Mutating a minibinder against an Acinetobacter nickel/cobalt transporter regulator

The target was a nickel/cobalt transporter regulator from Acinetobacter, possibly a single domain of it, and the binder was a helical minibinder of 76 residues.

Target sequence: MKKILKISGYLLFVFVIGTSYATAATETRTIRTENGQLVSLGDSYIQLVQNMQQSPISVRNYEWKEGRKQLTTSDPVYLVGNAYYTVTIIDNVIKKIVWDRKI

Starting binder: MKELRKFAIKYMKKFSKKTGYSYKDLLKFYKKLEKEAKTSKKAMNKLYEFIFYVQSYVQTGKFLNSEKAFEELLNQ

Predicted complex (target, then binder):
């Protein structure tokens, strides 16, 4: 009971922020750029960078397990209009695109 | 790889002009990673990250994370 008092203050604050329903990342198959270009599942890295015509605002690296293989991904995040798009690239292929609203 | 190299060279030249980093040093690092990426997925991801850094600076005037993070990438 006594150990919880310090942590519950932080947990309550973090929990409210983390569970504020601010974002439910939505999977999508395409990104439509402001110039009308499309970036889709299955595109390569070069297609991504050429068609986005903008730099990502951040890049996150993850390690994924695919069966017995361990994969490292490079996940750029792009701001397009009012949406943040996170693109997951594995083995030079866009495998996943998720977006959520810019707050 | 041919199209990726053209893209990378374009941005490395612009990045060098804007920052004063040596283009020759950047190209040497790129080519090292390009060669390693034929057999290493980790090296391929480093290559992607490097290109994002130089593209980001050229287009925004800011390092993607920090200049220190970019320097650390170059020294790996």
């Amino acid at each position: 009971m006594k150990k919880i008092l310090k942590i519950s203050g932080y947990l309550l604050f973090v929990f409210v922020i983390g569970t504020s329903y601010a974002t439910a990342a939505t999977e999508t198959r395409t990104i439509r750029t402001e110039n009308g270009q499309l970036v889709s599942l299955g595109d390569s890295y070069i297609q991504l960078v050429q068609n986005m015509q903008q730099s990502p605002i951040s890049v996150r690296n993850y390690e994924w397990k695919e069966g017995r293989k361990q994969l490292t991904t490079s996940d750029p995040v792009y701001l397009v209009g009012n949406a943040y798009y996170t693109v997951t690239i594995i083995d030079n292929v866009i495998k996943k695109i998720v977006w959520d609203r810019k707050i | 790889m041919k199209e990726l190299r053209k893209f990378a060279i374009k941005y490395m030249k612009k990045f060098s002009k804007k920052t004063g980093y040596s283009y020759k040093d950047l190209l040497k690092f790129y080519k090292k990673l390009e060669k390693e990426a034929k057999t290493s997925k980790k090296a391929m991801n480093k290559l992607y990250e490097f290109i994002f850094y130089v593209q980001s600076y050229v287009q925004t005037g800011k390092f993607l994370n920090s200049e220190k993070a970019f320097e650390e990438l170059l020294n790996q």

The site spanned a target helix bearing Tyr45, Ile46 and Val49, a loop through Ser55 and Pro56, neighbouring strands, and a loop containing Asp91 and Asn92. The binder met it mainly with helix 3, assisted by helix 1 and a loop. Binding was never measured, so every structure and outcome here is a computed prediction. Each candidate was made from, and compared with, the best design so far, called the incumbent.

1. Tyr48Ile, in binder helix 3, was predicted to be severely damaging. The tyrosine had lain against target Tyr45, hydrogen bonding to it through backbone and also to target Asn92. Isoleucine has neither ring nor hydroxyl, which may explain why no reliable complex emerged.

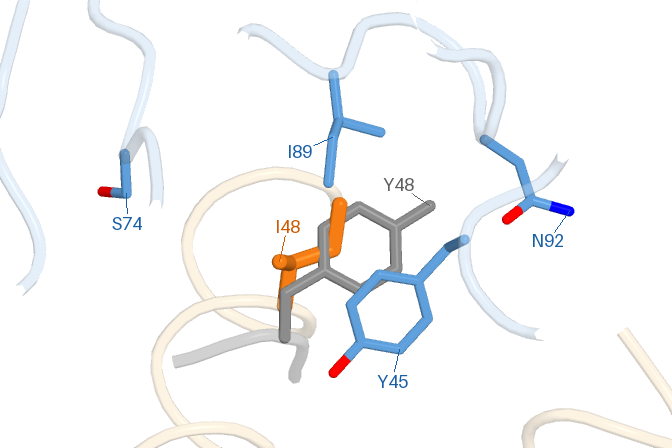
Tyr48Ile is shown with the old side chain in gray, the new one in orange, and target Tyr45, Ser74, Ile89 and Asn92 in blue. Dashes in these pictures mark polar contacts in a single prediction; some don't hold up in repeat predictions, and the text doesn't count them.

2. With Phe7Glu in helix 1 and Lys41Tyr in helix 3, predicted affinity fell sharply. Phe7 had covered target Ile46 and Val49, while Lys41 had touched target Leu71 and formed a salt bridge with Asp91. Placing a charge against a hydrophobic patch is usually costly, but the binder's position became uncertain and the pair did not separate the two effects.

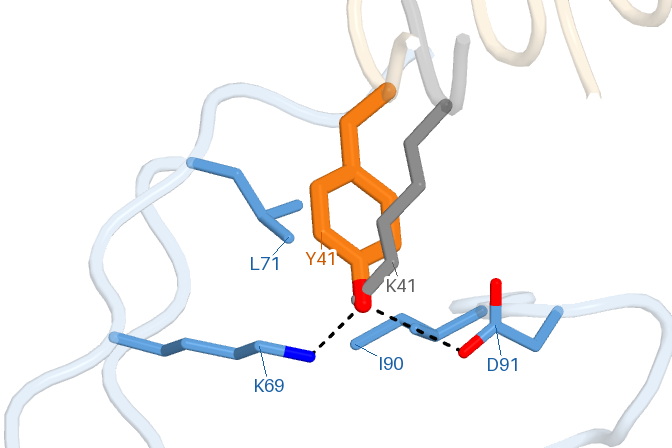
Lys41Tyr is shown near target Lys69, Leu71 and Asp91.

3. The candidate carrying Asn45Thr and Tyr48Phe underperformed in silico. Binder Asn45, in helix 3, had rested on target Thr72 and Thr73 and hydrogen bonded to the Thr72 backbone. Threonine is shorter, and phenylalanine lacks a hydroxyl to offer target Asn92. Either change could have cost a polar contact, though there was no dependable structure to check.

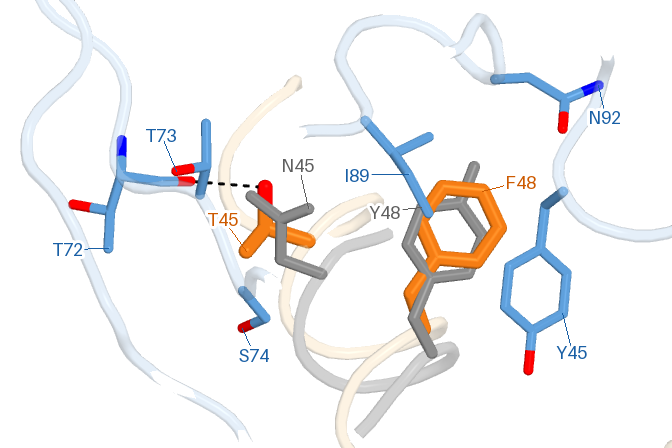
Asn45Thr and Tyr48Phe appear with target Tyr45, Thr72, Thr73 and Asn92.

4. The Ser56Met candidate was predicted to bind more weakly. This helix 3 serine had only grazed target Ser55 and Pro56. The mutant could not be placed with confidence, perhaps because a larger side chain crowded that loop.

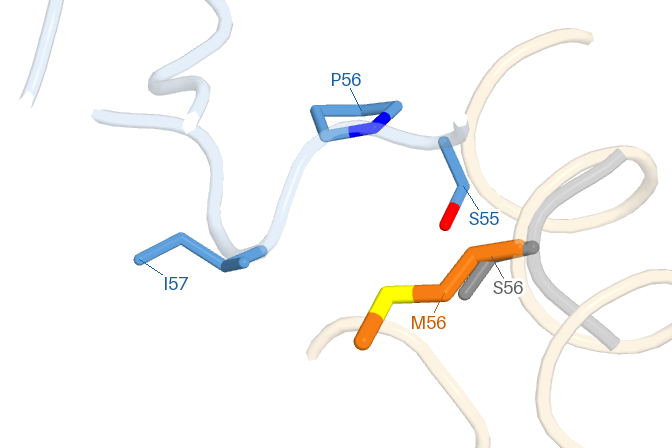
Ser56Met is drawn beside target Ser55, Pro56 and Ile57.

5. Phe52His was predicted to be tolerated, with about the same result as the incumbent, which was retained. From helix 3, Phe52 had nestled among target Tyr45, Val49, Pro56, Val59 and Pro76. Histidine lost the valines but kept the rest and hydrogen bonded to Tyr45, which plausibly compensated.

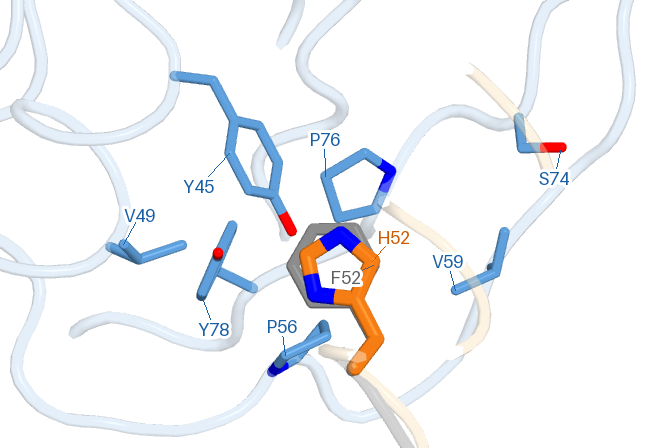
Phe52His is shown among target Tyr45, Val49, Pro56, Val59 and Pro76.

6. Predicted affinity fell when Gln55Leu was combined with Ser56Val. In helix 3, Gln55 had leaned on target Ser55, with binder Ser56 at the fringe of the same loop. Branched nonpolar side chains may have fitted poorly there, but the modelled complex was too uncertain to show this or to implicate either one.

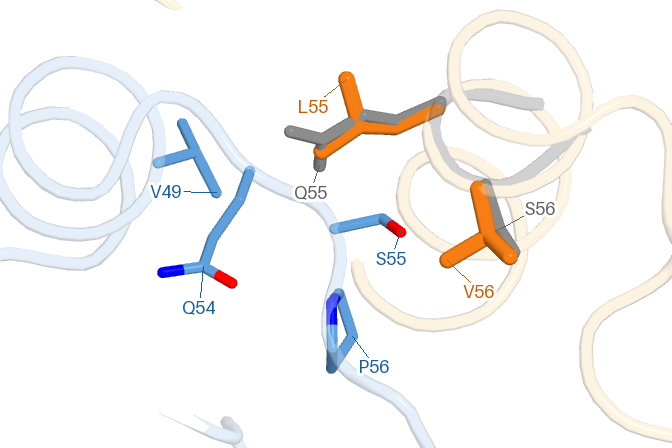
Gln55Leu and Ser56Val are overlaid on the earlier design's pose, near target Gln54, Ser55 and Pro56.

7. Phe7Leu was predicted to be damaging, and no clear binding arrangement was found. Since leucine is also hydrophobic, the size or flat face of the ring probably mattered in covering target Ile46 and Val49.

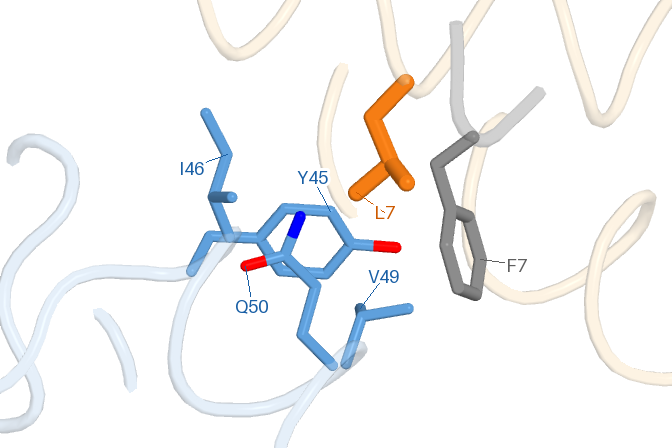
Phe7Leu appears with target Tyr45, Ile46, Val49 and Gln50.

8. Tyr48Trp with Phe52Leu underperformed in silico. Both original rings had pressed against target Tyr45. Enlarging one and replacing the other with an aliphatic group left the docking unresolved, suggesting that this patch needed a particular shape as well as hydrophobicity.

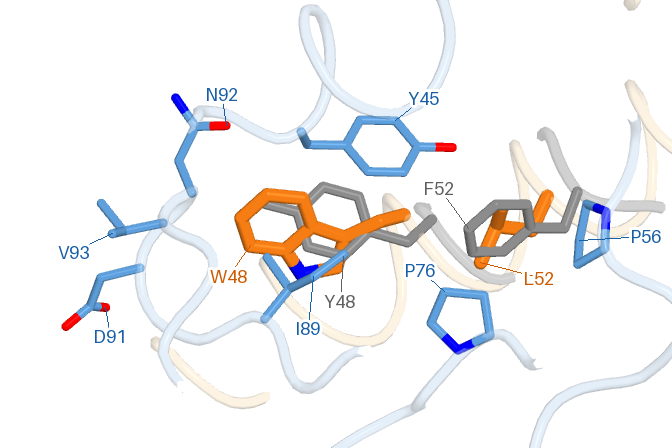
Tyr48Trp and Phe52Leu are drawn with target Tyr45, Pro56, Pro76 and Asn92.

9. The candidate combining Leu4Phe and Gln55Pro was predicted to bind far more weakly. Leu4, in helix 1, had touched target Tyr45, and Gln55 had touched target Ser55. Proline lacks the backbone amide hydrogen that a helix relies on and may have distorted helix 3. No trustworthy complex resulted, however, and the added bulk at position 4 could also have contributed.

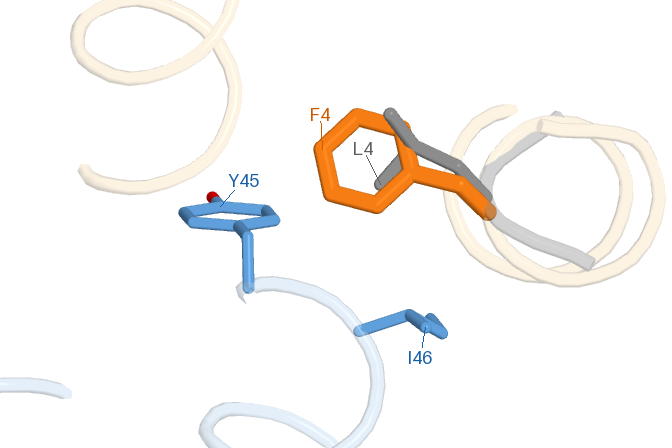
Leu4Phe is overlaid on the earlier design's pose beside target Tyr45 and Ile46.

10. Tyr48Ala caused a large fall in predicted affinity and left the binder without a well-defined position. A methyl group presumably could not replace the ring against target Tyr45 or reach Asn92, in keeping with the isoleucine result.

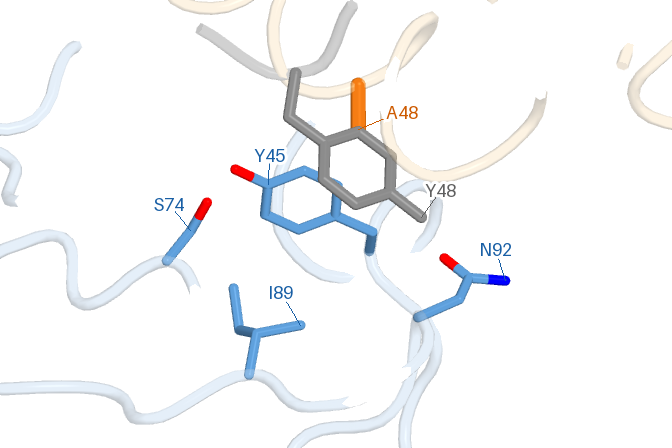
Tyr48Ala is shown with target Tyr45, Ser74, Ile89 and Asn92.

11. Together, Leu4Ala and Phe52Gln were predicted to be highly damaging. Both removed hydrophobic surface that had met target Tyr45, and glutamine, unlike the tolerated histidine, offered no ring. That loss is a likely cause, although no credible complex formed and neither mutation was tested alone.

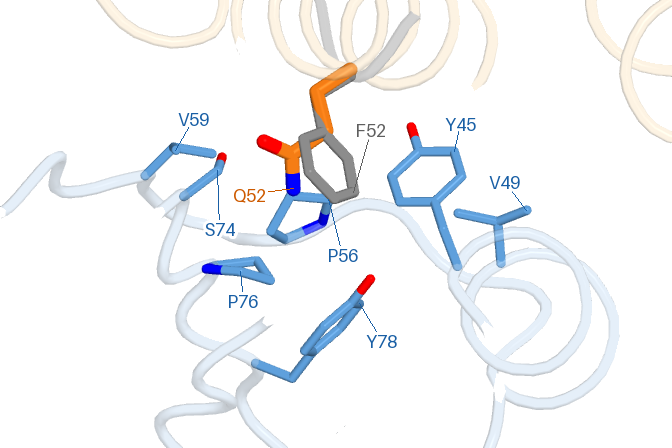
Phe52Gln is overlaid on the earlier design's pose among target Tyr45, Val49, Pro56, Val59 and Pro76.

12. Met44Gln raised predicted affinity, and this candidate became the incumbent. The helix 3 methionine had made no consistent contact, whereas glutamine lay against target Asp91 and hydrogen bonded to its backbone. An amide apparently suited this polar loop. Elsewhere, binder Gln59 gained a hydrogen bond to the target Gln53 backbone, while binder Phe52 and Leu64 lost touch with target Val49 and Ile57, respectively.

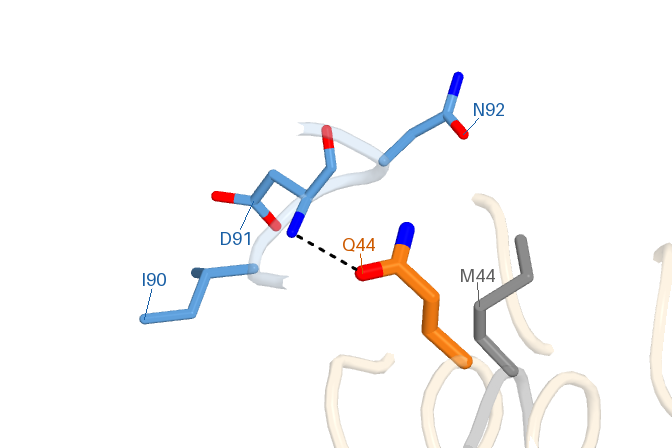
Met44Gln appears beside target Ile90, Asp91 and Asn92.

13. Thr60Asn, in helix 3, underperformed the new incumbent in silico. Threonine had scarcely reached target Ser55, and asparagine hydrogen bonded to it. Binder Leu64 also recovered target Ile57, but binder Gln59 lost its bond to the target Gln53 backbone and its contact with Gln54. The new bond may not have repaid the disturbance to its neighbour.

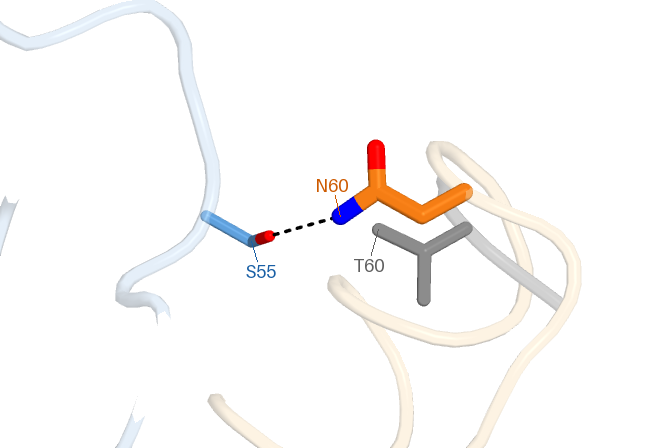
Thr60Asn is drawn with target Ser55.

14. The candidate with Glu3Arg and Lys41Tyr was predicted to bind more tightly, and both mutations were carried forward with Gln44. In helix 1, Glu3 had brushed target Ile46, and arginine only brushed Ile46 and Gln50. Tyr41 gave up lysine's salt bridge and lay against target Leu71 and Asp91. Binder Asn45 and Glu49 also gained contact with target Ser74, Glu49 with a hydrogen bond. This pair did not assign credit, but it cast suspicion on Phe7Glu in candidate 2.

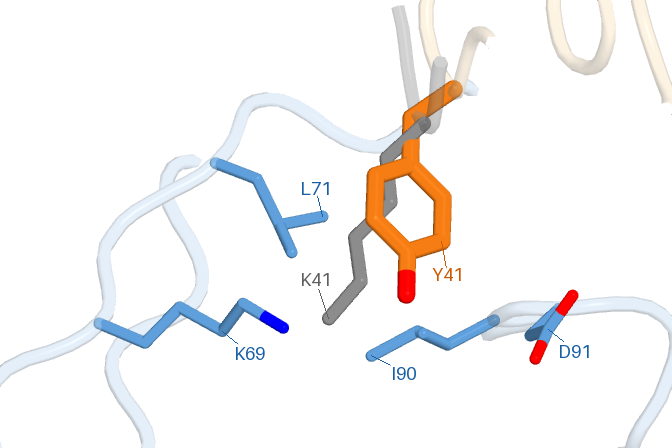
Lys41Tyr appears with target Lys69, Leu71, Ile90 and Asp91.

15. On the reversion Tyr41Lys, predicted affinity fell. Lysine restored the salt bridge to target Asp91 but sat near the like charge of target Lys69, and binder Asn45 lost target Ser74. Because Arg3 remained, this isolated a benefit of tyrosine, which probably offered broad contact without repulsion.

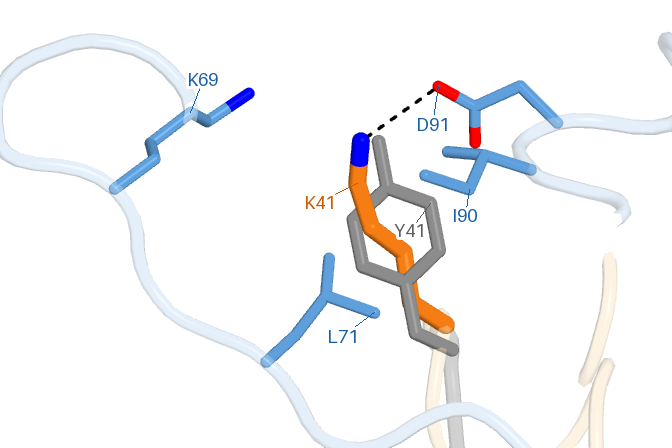
Tyr41Lys is shown near target Lys69, Leu71 and Asp91.

16. Phe52Tyr with Gln55His greatly underperformed in silico. Tyr52 kept target Tyr45 and Pro76 but exchanged Pro56 for Val59, while His55 only skimmed target Val49 and Ser55. Binder Gln59 lost its bonds to the target backbone at Gln53 and Ser55, and binder Asn45 lost target Ser74. Either mutation, or both, seemed to have loosened the hold on the target's Ser55 loop.

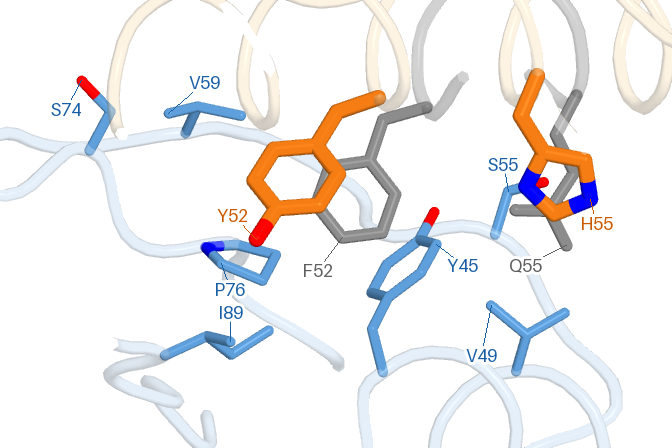
Phe52Tyr and Gln55His are drawn with target Tyr45, Val49, Ser55, Val59 and Pro76.

17. Predicted affinity fell steeply with Tyr41Arg and Ile51Leu. Arginine formed a salt bridge with target Asp91 and touched Ile90 in place of Leu71, while position 51, also in helix 3, stayed on target Tyr45. Despite some new packing elsewhere, binder Tyr48 lost its backbone hydrogen bond with target Tyr45, Gln55 left target Ser55, and Gln59 lost its bond to target Gln53. A positive charge at 41 may again have been unfavorable, but leucine could equally have shifted the helix.

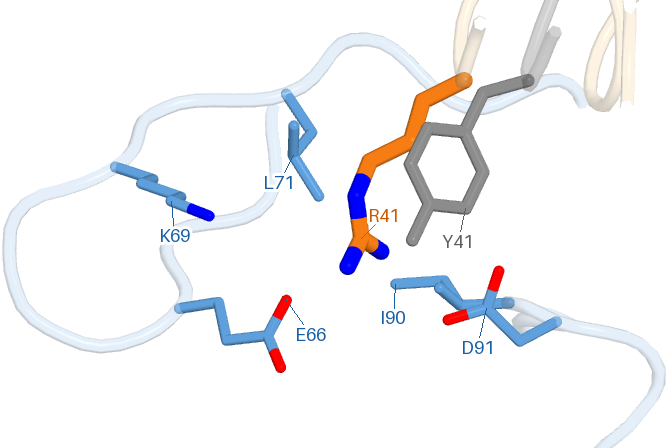
Tyr41Arg is shown among target Glu66, Lys69, Leu71, Ile90 and Asp91.

18. The Gln55Met candidate outperformed the incumbent in silico and replaced it. Methionine kept the contact with target Ser55 and extended it to Gln54. Its flexible, unbranched chain may have followed the loop better than leucine, proline or histidine, though those were only tested alongside other mutations. Binder Tyr41 moved from target Leu71 to Thr72 and Asn92, and binder Gln44 also reached Asn92. In helix 1, Leu4 lost target Tyr45 and Phe7 lost target Ile46.

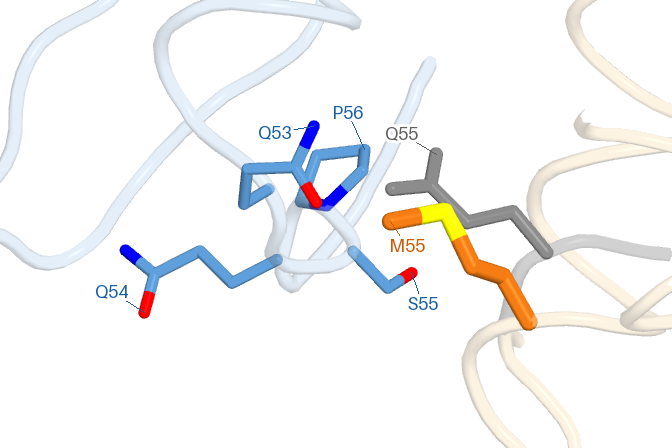
Gln55Met appears beside target Gln53, Gln54, Ser55 and Pro56.

19. Lys46Ser, in helix 3, was predicted to be damaging and was not kept. Both side chains made only glancing contact with target Asn61, so the contacts did not explain the result.

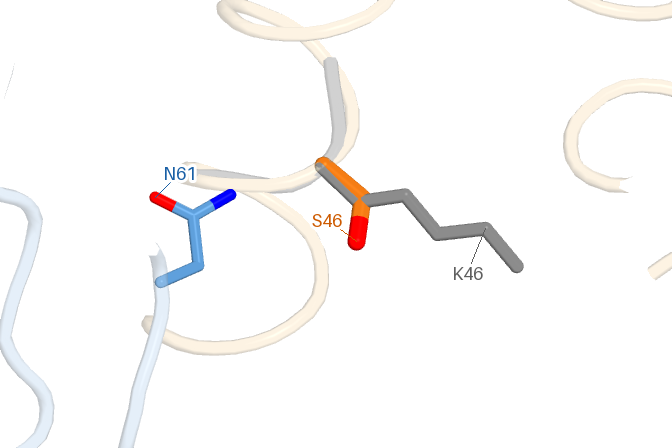
Lys46Ser is drawn with target Asn61.

The best design overall was candidate 18, which carried Glu3Arg, Lys41Tyr, Met44Gln and Gln55Met. It far outperformed the starting binder in silico, and its interface was modelled with confidence.

Final binder: MKRLRKFAIKYMKKFSKKTGYSYKDLLKFYKKLEKEAKTSYKAQNKLYEFIFYVMSYVQTGKFLNSEKAFEELLNQ

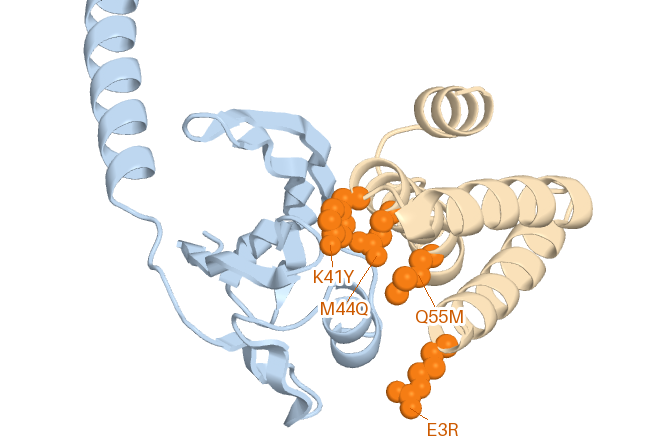
The final complex is shown with the target in pale blue, the binder in pale orange, and side chains that differ from the start as orange spheres.

Against this target, the predictions favor an aromatic center. In the final model, binder Tyr48 covered target Tyr45, Ile46 and Val49, its hydrogen bond now going to the Ile46 backbone. Binder Phe52 met target Tyr45, Val49, Pro56 and Val59, while Leu4 and Phe7 lent support on target Ile46 and Val49. Histidine at 52 was the only tolerated replacement tried among these positions.

Around that center, the predictions favor tyrosine at 41 and glutamine at 44 against the target's Asp91 and Asn92 loop, and methionine at 55 along target Gln54 and Ser55. They also favor leaving binder Gln59 free to hydrogen bond with the target backbone. Binder Asn45 and Glu49 supplied further hydrogen bonds to target Asn61, whereas the value of Arg3 remained unproven. The models argue against removing the rings at 7 and 48, placing a positive charge at 41, enlarging Ser56, and assuming that marginal residues such as Lys46 and Thr60 can be changed freely.